# Mutating an antibody against a carrier domain protein

The target is a carrier domain-containing protein from Candidatus Woesebacteria, possibly just one domain of it. The site spans helices and loops, mixing hydrophobic side chains, exposed backbone and acidic residues.

Target sequence: MLQKKPELNQKILSMLANQLGIESDDITTDDSFAQDLHMSSIDLADFAHTLEDTGFAITPEDISKFATVGELTEFLTMDDGV

Starting antibody Fv: VH: EVQLLESGGGLVQPGGSLRLSCAASGFTISTSYMSWVRQAPGKGLEWVSTIIVKLDSTYDAESVKGRFTISRDNSKNTLYLQMNSLRAEDTAVYYCAKMAYYAGGSSPPEPILPWGQGTLVTVSS VL: QSALTQPRSVSGSPGQSVTISCTGTRSDVGGLKFVSWYQQHPGKAPKVIIYDVSKRLSGVPDRFSGSKSGNTASLTISGLQAEDEADYYCSAYSSVTLLFGGGTKVTVL

A model of the two together, with the target as the first chain:
């Protein structure tokens, strides 16, 4: 059985890195969107749209509930309970 | 086995209220996206409301916004729909459904998308 | 109006094939992700027969097949049988909501 979580984490990090114009290796799970990555609420909403377009079930309104990259990736890669 | 069991439907007058319940078994709703979907007699399926249980975030169809409230009790593994200010056009069979959470970029989940048998709400004077 | 467009009805004789279309009409072209098909017999709850565009649930006969091309998903029932007479709905996820087609009545002549 493939381990989906590491593959999905890498996909999310690559999408974030692409938006920020940096390498995904430059992002850590402890990075704060506001303080470490310097993302505004508009930048986060844009990222939520990118995630939605890719098939992640998240909205611009909900993404603001996450302070760090790790919080977001853990939410987006959680099991669906089955 | 994954199961959803709706209850709480009945006959109610316009302007009245009802609370629907959906008892879940075989999976934990706390990490699920849960929805209510309805079907008026002789009509098609209509999405009503979704809760992202982990975030306690709710999204309602425009036709029910401000009148219906989706909620849950994780300790009872139960989803609810509080329906207020009911109208004749709310008459329908109400189903709860587990949405397959898709995380994108890999093999899609194999959804066992349980639907309950539904509970009938009739709004009539 | 339904967010996804389906024909109101299709019909065929036993043994023939019928195809039901499900078309996203606007910016939801990419929103035709995770297309599912539901079968509903009269008086019964809907049940999923196809998920993720083309994957059959266990127990669904292989005469049911799904596909997608561009803005349109399709359900094909080959070798049509009397028990296939039902209403069929497509759905797709739009972020946190389910989009449904208006439904297609399949009649077996």
């Amino acid at each position: 059985m493939l381990q989906k979580k590491p593959e999905l984490n890498q996909k999310i990090l690559s999408m974030l890195a692409n938006q920020l114009g940096i390498e995904s290796d430059d992002i850590t799970t402890d990075d704060s969107f506001a303080q470490d990555l310097h993302m505004s609420s508009i930048d986060l909403a844009d990222f939520a749209h990118t995630l939605e377009d890719t098939g992640f079930a998240i909205t611009p309104e909900d993404i603001s509930k996450f302070a760090t990259v790790g919080e977001l990736t853990e939410f987006l890669t959680m099991d669906d309970g089955v | 086995e994954v199961q959803l069991l709706e209850s709480g439907g009945g006959l109610v007058q316009p302007g009245g209220s009802l609370r629907l319940s959906c008892a879940a078994s075989g999976f934990t709703i706390s990490t699920s996206y849960m929805s209510w979907v309805r079907q008026a007699p002789g009509k098609g399926l209509e999405w009503v409301s979704t809760i992202i249980v982990k975030l306690d975030s709710t999204y309602d169809a425009e036709s029910v916004k401000g009148r219906f409230t989706i909620s849950r009790d994780n300790s009872k593994n139960t989803l609810y729909l509080q329906m207020n200010s009911l109208r004749a056009e709310d008459t329908a069979v109400y189903y709860c459904a587990k949405m397959a959470y898709y995380a994108g970029g890999s093999s899609p989940p194999e959804p066992i998308l349980p639907w309950g048998q539904g509970t009938l709400v009739t709004v009539s004077s | 109006q339904s967010a996804l467009t389906q024909p109101r009805s299709v019909s065929g004789s036993p043994g023939q094939s019928v195809t039901i279309s499900c078309t996203g009409t606007r910016s939801d072209v990419g929103g035709l992700k995770f297309v599912s098909w539901y079968q509903q017999h009269p008086g019964k709850a809907p049940k999923v027969i196809i998920y993720d565009v083309s994957k059959r649930l266990s127990g669904v006969p292989d005469r049911f097949s799904g596909s997608k091309s561009g803005n349109t998903a399709s359900l094909t029932i080959s070798g049509l049988q009397a028990e296939d007479e039902a209403d069929y709905y497509c759905s797709a996820y739009s972020s946190v909501t389910l989009l449904f087609g208006g439904g297609t009545k399949v009649t077996v002549l």

Residues marked HC or LC belong to the binder's heavy or light chain, and unmarked residues to the target. Numbering runs sequentially along each chain. All structures and outcomes here are computed predictions, not measurements.

Each design adds one mutation to the template, meaning the best design so far.

## HC Gly105 to Tyr

HC Gly105, in CDR-H3, grazes Lys11. If this tyrosine variant were built, would it bind better than the template?

Probably not; the two are predicted to be even. The ring packs against Leu8 and the side chain hydrogen-bonds to the Thr77 backbone, but these contacts apparently add little.

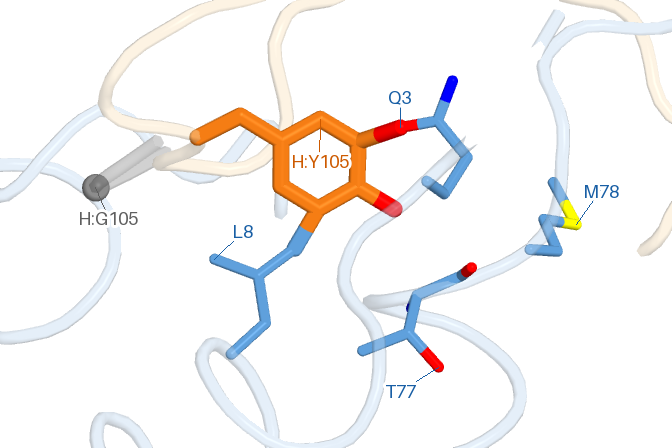
HC Gly105 to Tyr near Leu8, Thr77 and Met78, with the old binder overlaid on the new pose (old residue gray, new orange, target blue). The close-ups each come from a single predicted structure, whose polar contacts are dashed; some don't hold up in repeat predictions, and the text doesn't count them.

## HC Ala103 to Gly

HC Ala103 rests against Leu8 and Phe56. Does glycine improve or worsen binding?

Neither; the prediction is neutral. Glycine only brushes Leu8, Phe56 and Leu76, so the lost methyl group seems dispensable.

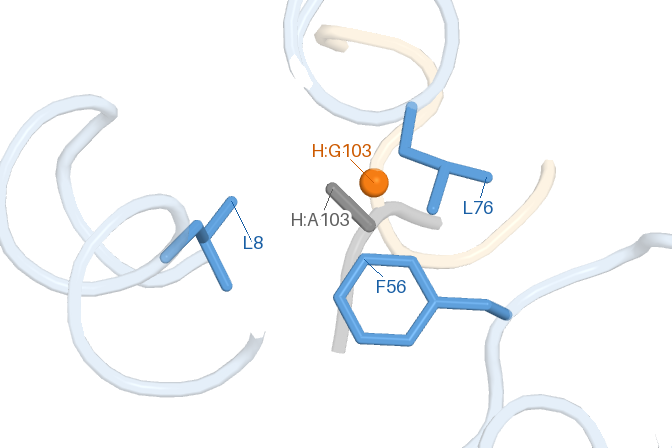
HC Ala103 to Gly beside Leu8, Phe56 and Leu76.

## HC Ile52 to Asn

HC Ile52, in CDR-H2, packs against Phe75. What would you anticipate from asparagine?

A steep decline in predicted binding, with no reliable pose. A polar amide is probably a poor substitute for a branched hydrocarbon against this aromatic ring.

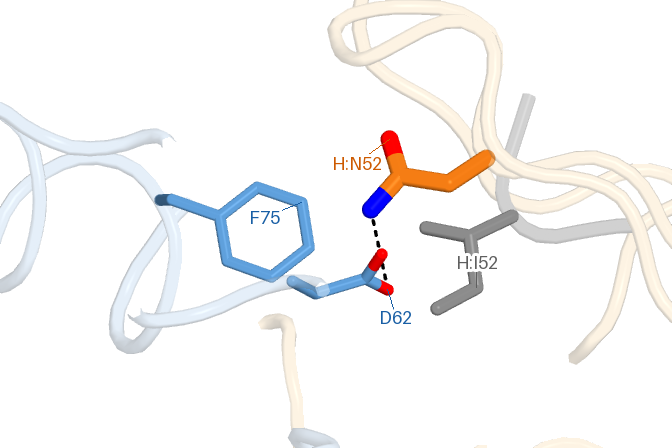
HC Ile52 to Asn with Asp62 and Phe75.

## HC Gly104 to Glu

HC Gly104 lightly touches Leu8, Lys11 and the stretch from Thr54 to Phe56. Could glutamate boost affinity?

No, it is predicted to reduce it sharply, and the complex cannot be modelled with confidence. A negative charge may be unwelcome near this stretch, which directly follows the acidic Glu52 and Asp53.

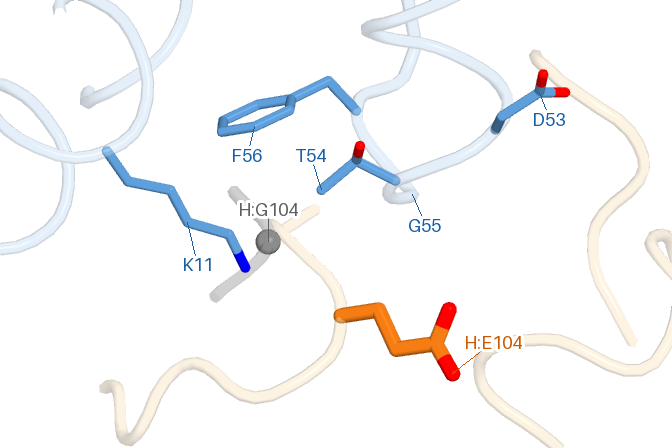
HC Gly104 to Glu with Lys11, Asp53, Thr54, Gly55 and Phe56.

## HC Gly104 to His

The template still has HC Gly104, skimming Leu8, Lys11 and Thr54 to Phe56. Would a histidine variant outdo it?

Probably not; their computed binding is about equal. Histidine grazes Lys4, Leu8 and Leu76 to Met78, while HC Thr31 gains a hydrogen bond to the Gly81 backbone. Since a ring is accommodated, size alone is unlikely to explain the glutamate result.

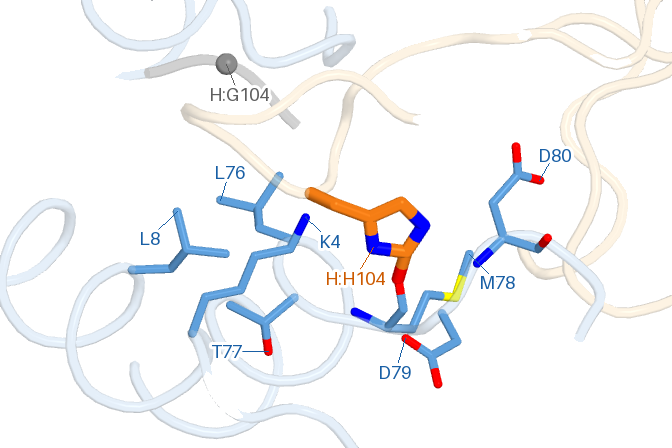
HC Gly104 to His near Lys4, Leu8 and Leu76 to Asp80, with the old binder overlaid on the new pose.

## HC Pro108 to Gly

HC Pro108, in CDR-H3, makes no lasting contact with the target. Does glycine help or hurt binding?

It helps, in the prediction, and this design becomes the template. Glycine makes no lasting contact either, but the pose shifts. HC Thr31 now packs on Met78, and HC Tyr101 trades its packing on Ala57 for packing on Phe75 and a backbone-to-backbone hydrogen bond with Ala57. Removing proline's constraint plausibly lets the loop settle differently.

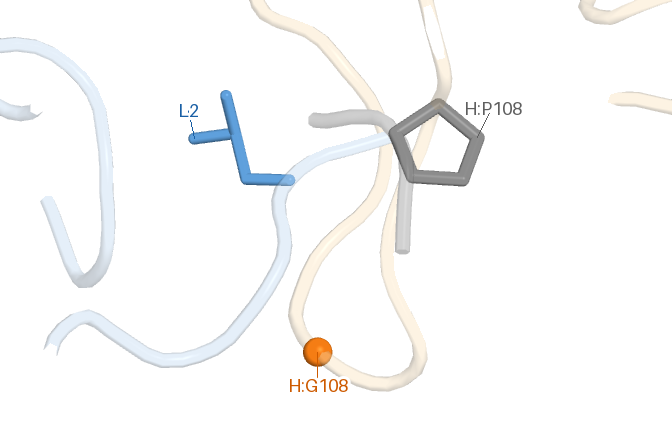
HC Pro108 to Gly with Leu2, the old binder overlaid on the new pose.

## HC Pro109 to Glu

HC Pro109 just reaches Val82. What outcome would you expect with glutamate?

A large drop in modelled binding. The carboxylate lands near Asp79, and repulsion likely outweighs the salt bridge gained between HC Lys98 and Asp80. Losing this proline may also disturb the loop.

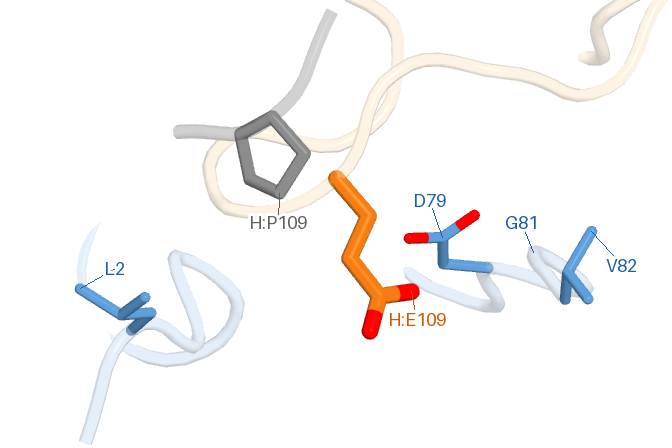
HC Pro109 to Glu near Asp79, Gly81 and Val82.

## HC Tyr101 to Arg

HC Tyr101 packs on Phe75, Met78 and Asp79, and its backbone hydrogen-bonds with Ala57 and Asp79. Could arginine strengthen binding?

Yes, it is predicted to, and the mutation joins the template. Arginine keeps the Ala57 bond, hydrogen-bonds to the backbone of Phe75 and Met78, packs on Leu76 and Met78, and forms a salt bridge with Asp80. Elsewhere, HC Tyr33 gains packing on Phe75, HC Lys98 on Asp80 and LC Val96 on Ala57. Arginine's long stem and positive tip seem well matched to hydrophobic residues bordered by carbonyls and an acid.

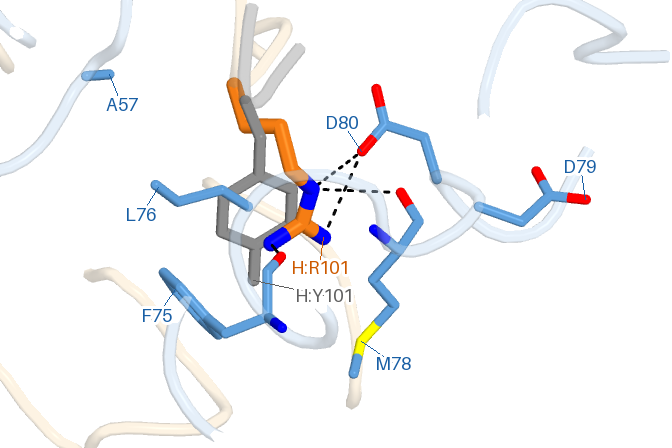
HC Tyr101 to Arg among Ala57, Phe75, Leu76, Met78, Asp79 and Asp80.

## HC Arg101 to Leu

HC Arg101 links Ala57, Phe75, Leu76, Met78 and Asp80. Would a leucine variant beat the template?

Probably not; its predicted binding falls far short. Only the backbone bond with Ala57 survives, and HC Lys98 loses its packing on Asp80. Leucine's shorter, nonpolar side chain can supply neither the hydrogen bonds nor the salt bridge, which likely explains the loss.

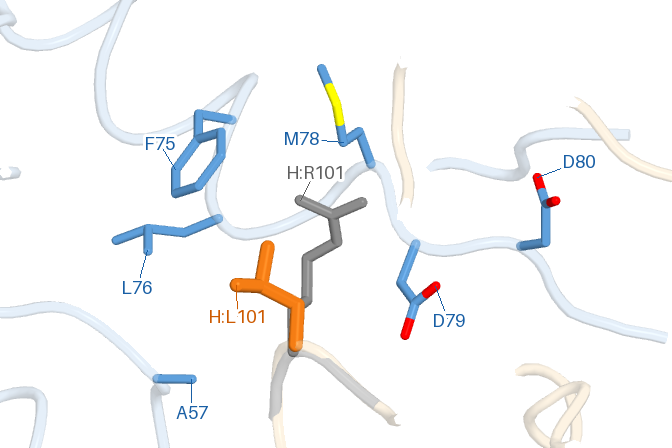
HC Arg101 to Leu with Ala57, Phe75, Met78 and Asp80.

## HC Arg101 to Phe

HC Arg101 remains in the template, packing on Leu76 and Met78 and pairing with Asp80. Is phenylalanine better or worse for binding?

Much worse, by prediction. It retains the Ala57 bond and packing on Met78, but none of the side-chain polar contacts. Together with tyrosine and leucine, this suggests that hydrophobic bulk cannot match arginine's charged tip.

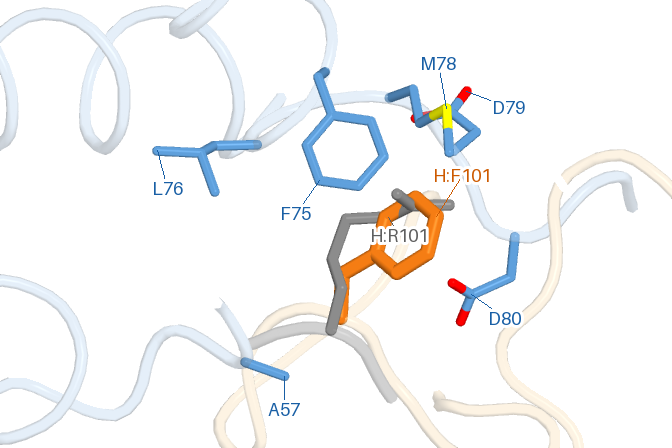
HC Arg101 to Phe with Ala57, Phe75, Met78 and Asp80.

## HC Lys54 to Arg

HC Lys54 lies against Phe75 and Met78. What would you anticipate from arginine?

A severe decline in predicted binding, leaving no trustworthy pose. The charge is unchanged, so the broader guanidinium group may fit poorly where lysine packs, though no modelled contacts confirm this.

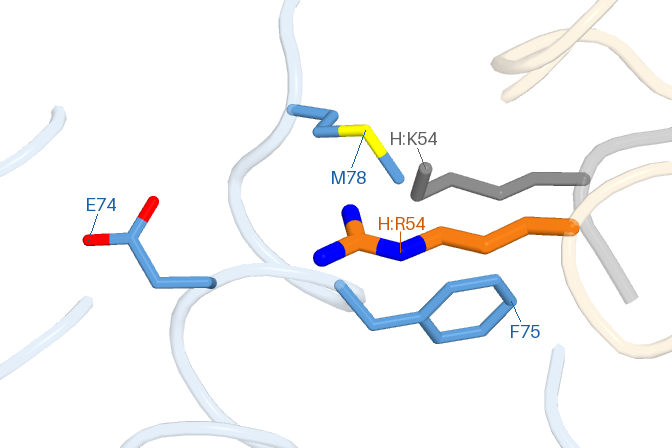
HC Lys54 to Arg near Glu74, Phe75 and Met78.

## HC Ser106 to Gln

HC Ser106 brushes Lys4. Could glutamine raise affinity?

No, it is expected to stay level. Glutamine packs on Leu8, but as with tyrosine at HC 105, extra contact there seems to earn little.

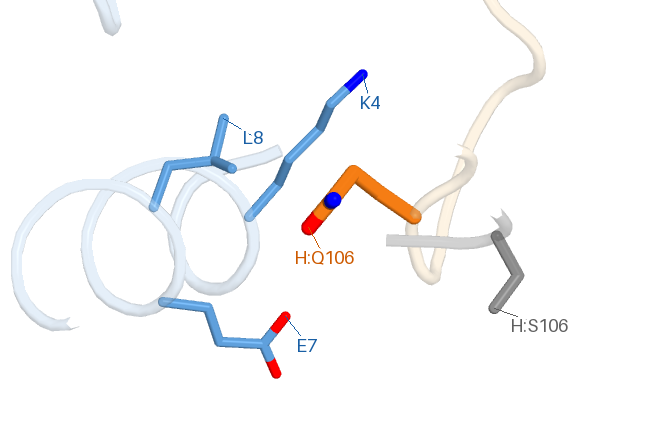
HC Ser106 to Gln near Lys4, Glu7 and Leu8.

## LC Tyr93 to Gln

LC Tyr93, in CDR-L3, has no persistent target contact. If the glutamine variant were made, would it bind better than the template?

Most likely yes, according to the prediction, and it becomes the template. Glutamine only grazes Ala57, so direct contacts do not explain the gain. Removing the ring might help neighboring loops settle.

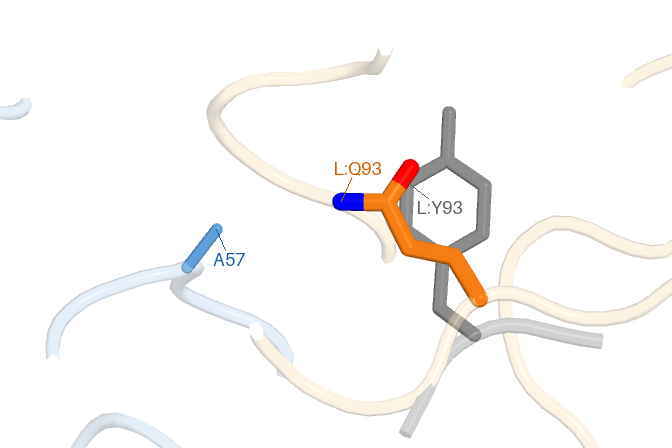
LC Tyr93 to Gln beside Ala57.

## HC Glu110 to Asn

HC Glu110 makes glancing contact with Asp80 and Val82. Does asparagine improve or worsen binding?

Neither; computed binding is about the same. Asparagine still brushes Asp80. Removing a negative charge might seem helpful here, but the contact is perhaps too loose to matter.

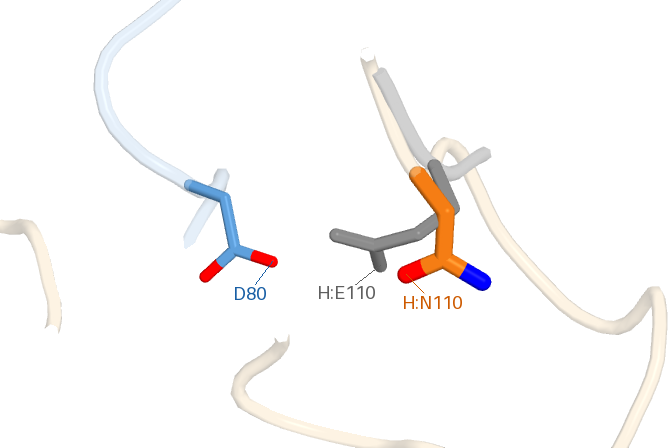
HC Glu110 to Asn beside Asp80.

## LC Ser95 to Glu

LC Ser95 packs against Glu52 and hydrogen-bonds to it. What would you expect from glutamate?

A decline in predicted binding. Glutamate packs on Glu52 and Thr59, but now bonds to Glu52 through its own backbone. HC Tyr102 gains a hydrogen bond to Lys11 and LC Lys33 a salt bridge with Glu52, while HC Leu55 loses its bond to Lys65. Replacing a hydroxyl with an acid beside Glu52 probably costs more than the new contacts return.

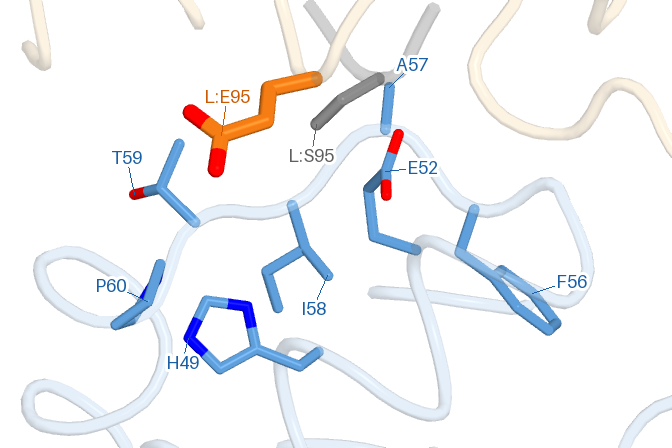
LC Ser95 to Glu near His49, Glu52, Ala57 and Thr59.

## HC Gly26 to Arg

HC Gly26, in CDR-H1, has no regular contact with the target. Could arginine boost binding?

No, predicted binding holds level. Arginine does not engage the target either, so its charge is presumably too distant to help.

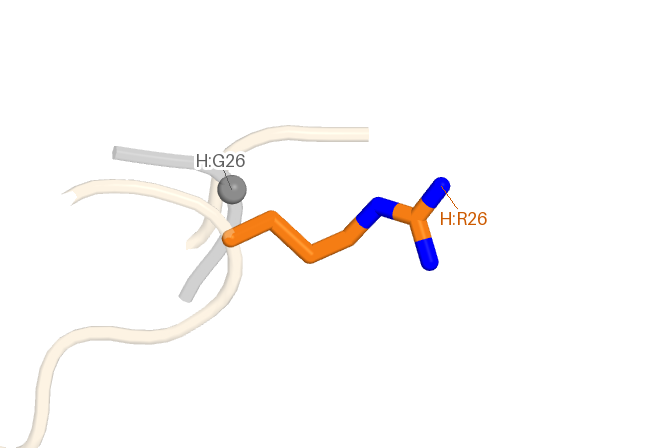
HC Gly26 to Arg, with no target residue close enough to show.

## The resulting design

The best design carries HC Pro108 to Gly, HC Tyr101 to Arg and LC Tyr93 to Gln. It is predicted to bind far better than the starting antibody, with a confidently modelled interface.

Final sequence: VH: EVQLLESGGGLVQPGGSLRLSCAASGFTISTSYMSWVRQAPGKGLEWVSTIIVKLDSTYDAESVKGRFTISRDNSKNTLYLQMNSLRAEDTAVYYCAKMARYAGGSSGPEPILPWGQGTLVTVSS VL: QSALTQPRSVSGSPGQSVTISCTGTRSDVGGLKFVSWYQQHPGKAPKVIIYDVSKRLSGVPDRFSGSKSGNTASLTISGLQAEDEADYYCSAQSSVTLLFGGGTKVTVL

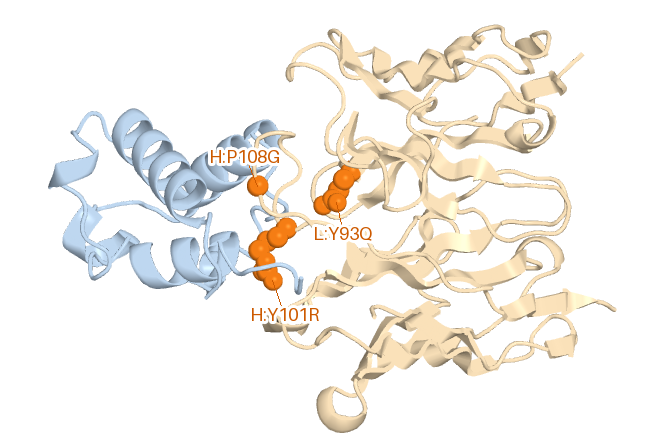
The whole final complex, with the target pale blue, the binder pale orange and the mutated side chains as orange spheres.

## What this target wants

The predictions favor close packing around Phe75 and Met78, supplied by HC Thr31, HC Tyr33, HC Ile52, HC Lys54 and HC Leu55. HC 52 appears to need a hydrophobic side chain, and HC 54 prefers lysine to arginine. They also favor positive charge at Asp80, from HC Lys98 and HC Arg101, the latter also bonding to the target's backbone.

Other contacts complete the modelled interface. HC Ser57 and HC Tyr59 offer hydroxyls to Thr59, Asp62 and Lys65, while HC Tyr102 covers Leu8 and Thr54 to Phe56. LC Ser95 bonds to Glu52, LC Lys33 bonds to the Asp53 backbone, and LC Val96 packs on Ala57 and Thr59. Of these, only LC Ser95 is tested by mutation. Glycine at HC 108 and glutamine at LC 93 are favored despite little direct contact.

The predictions argue against glutamate at HC 104, HC 109 or LC 95, asparagine at HC 52, and leucine or phenylalanine at HC 101. Extra packing on Leu8 brings no predicted gain.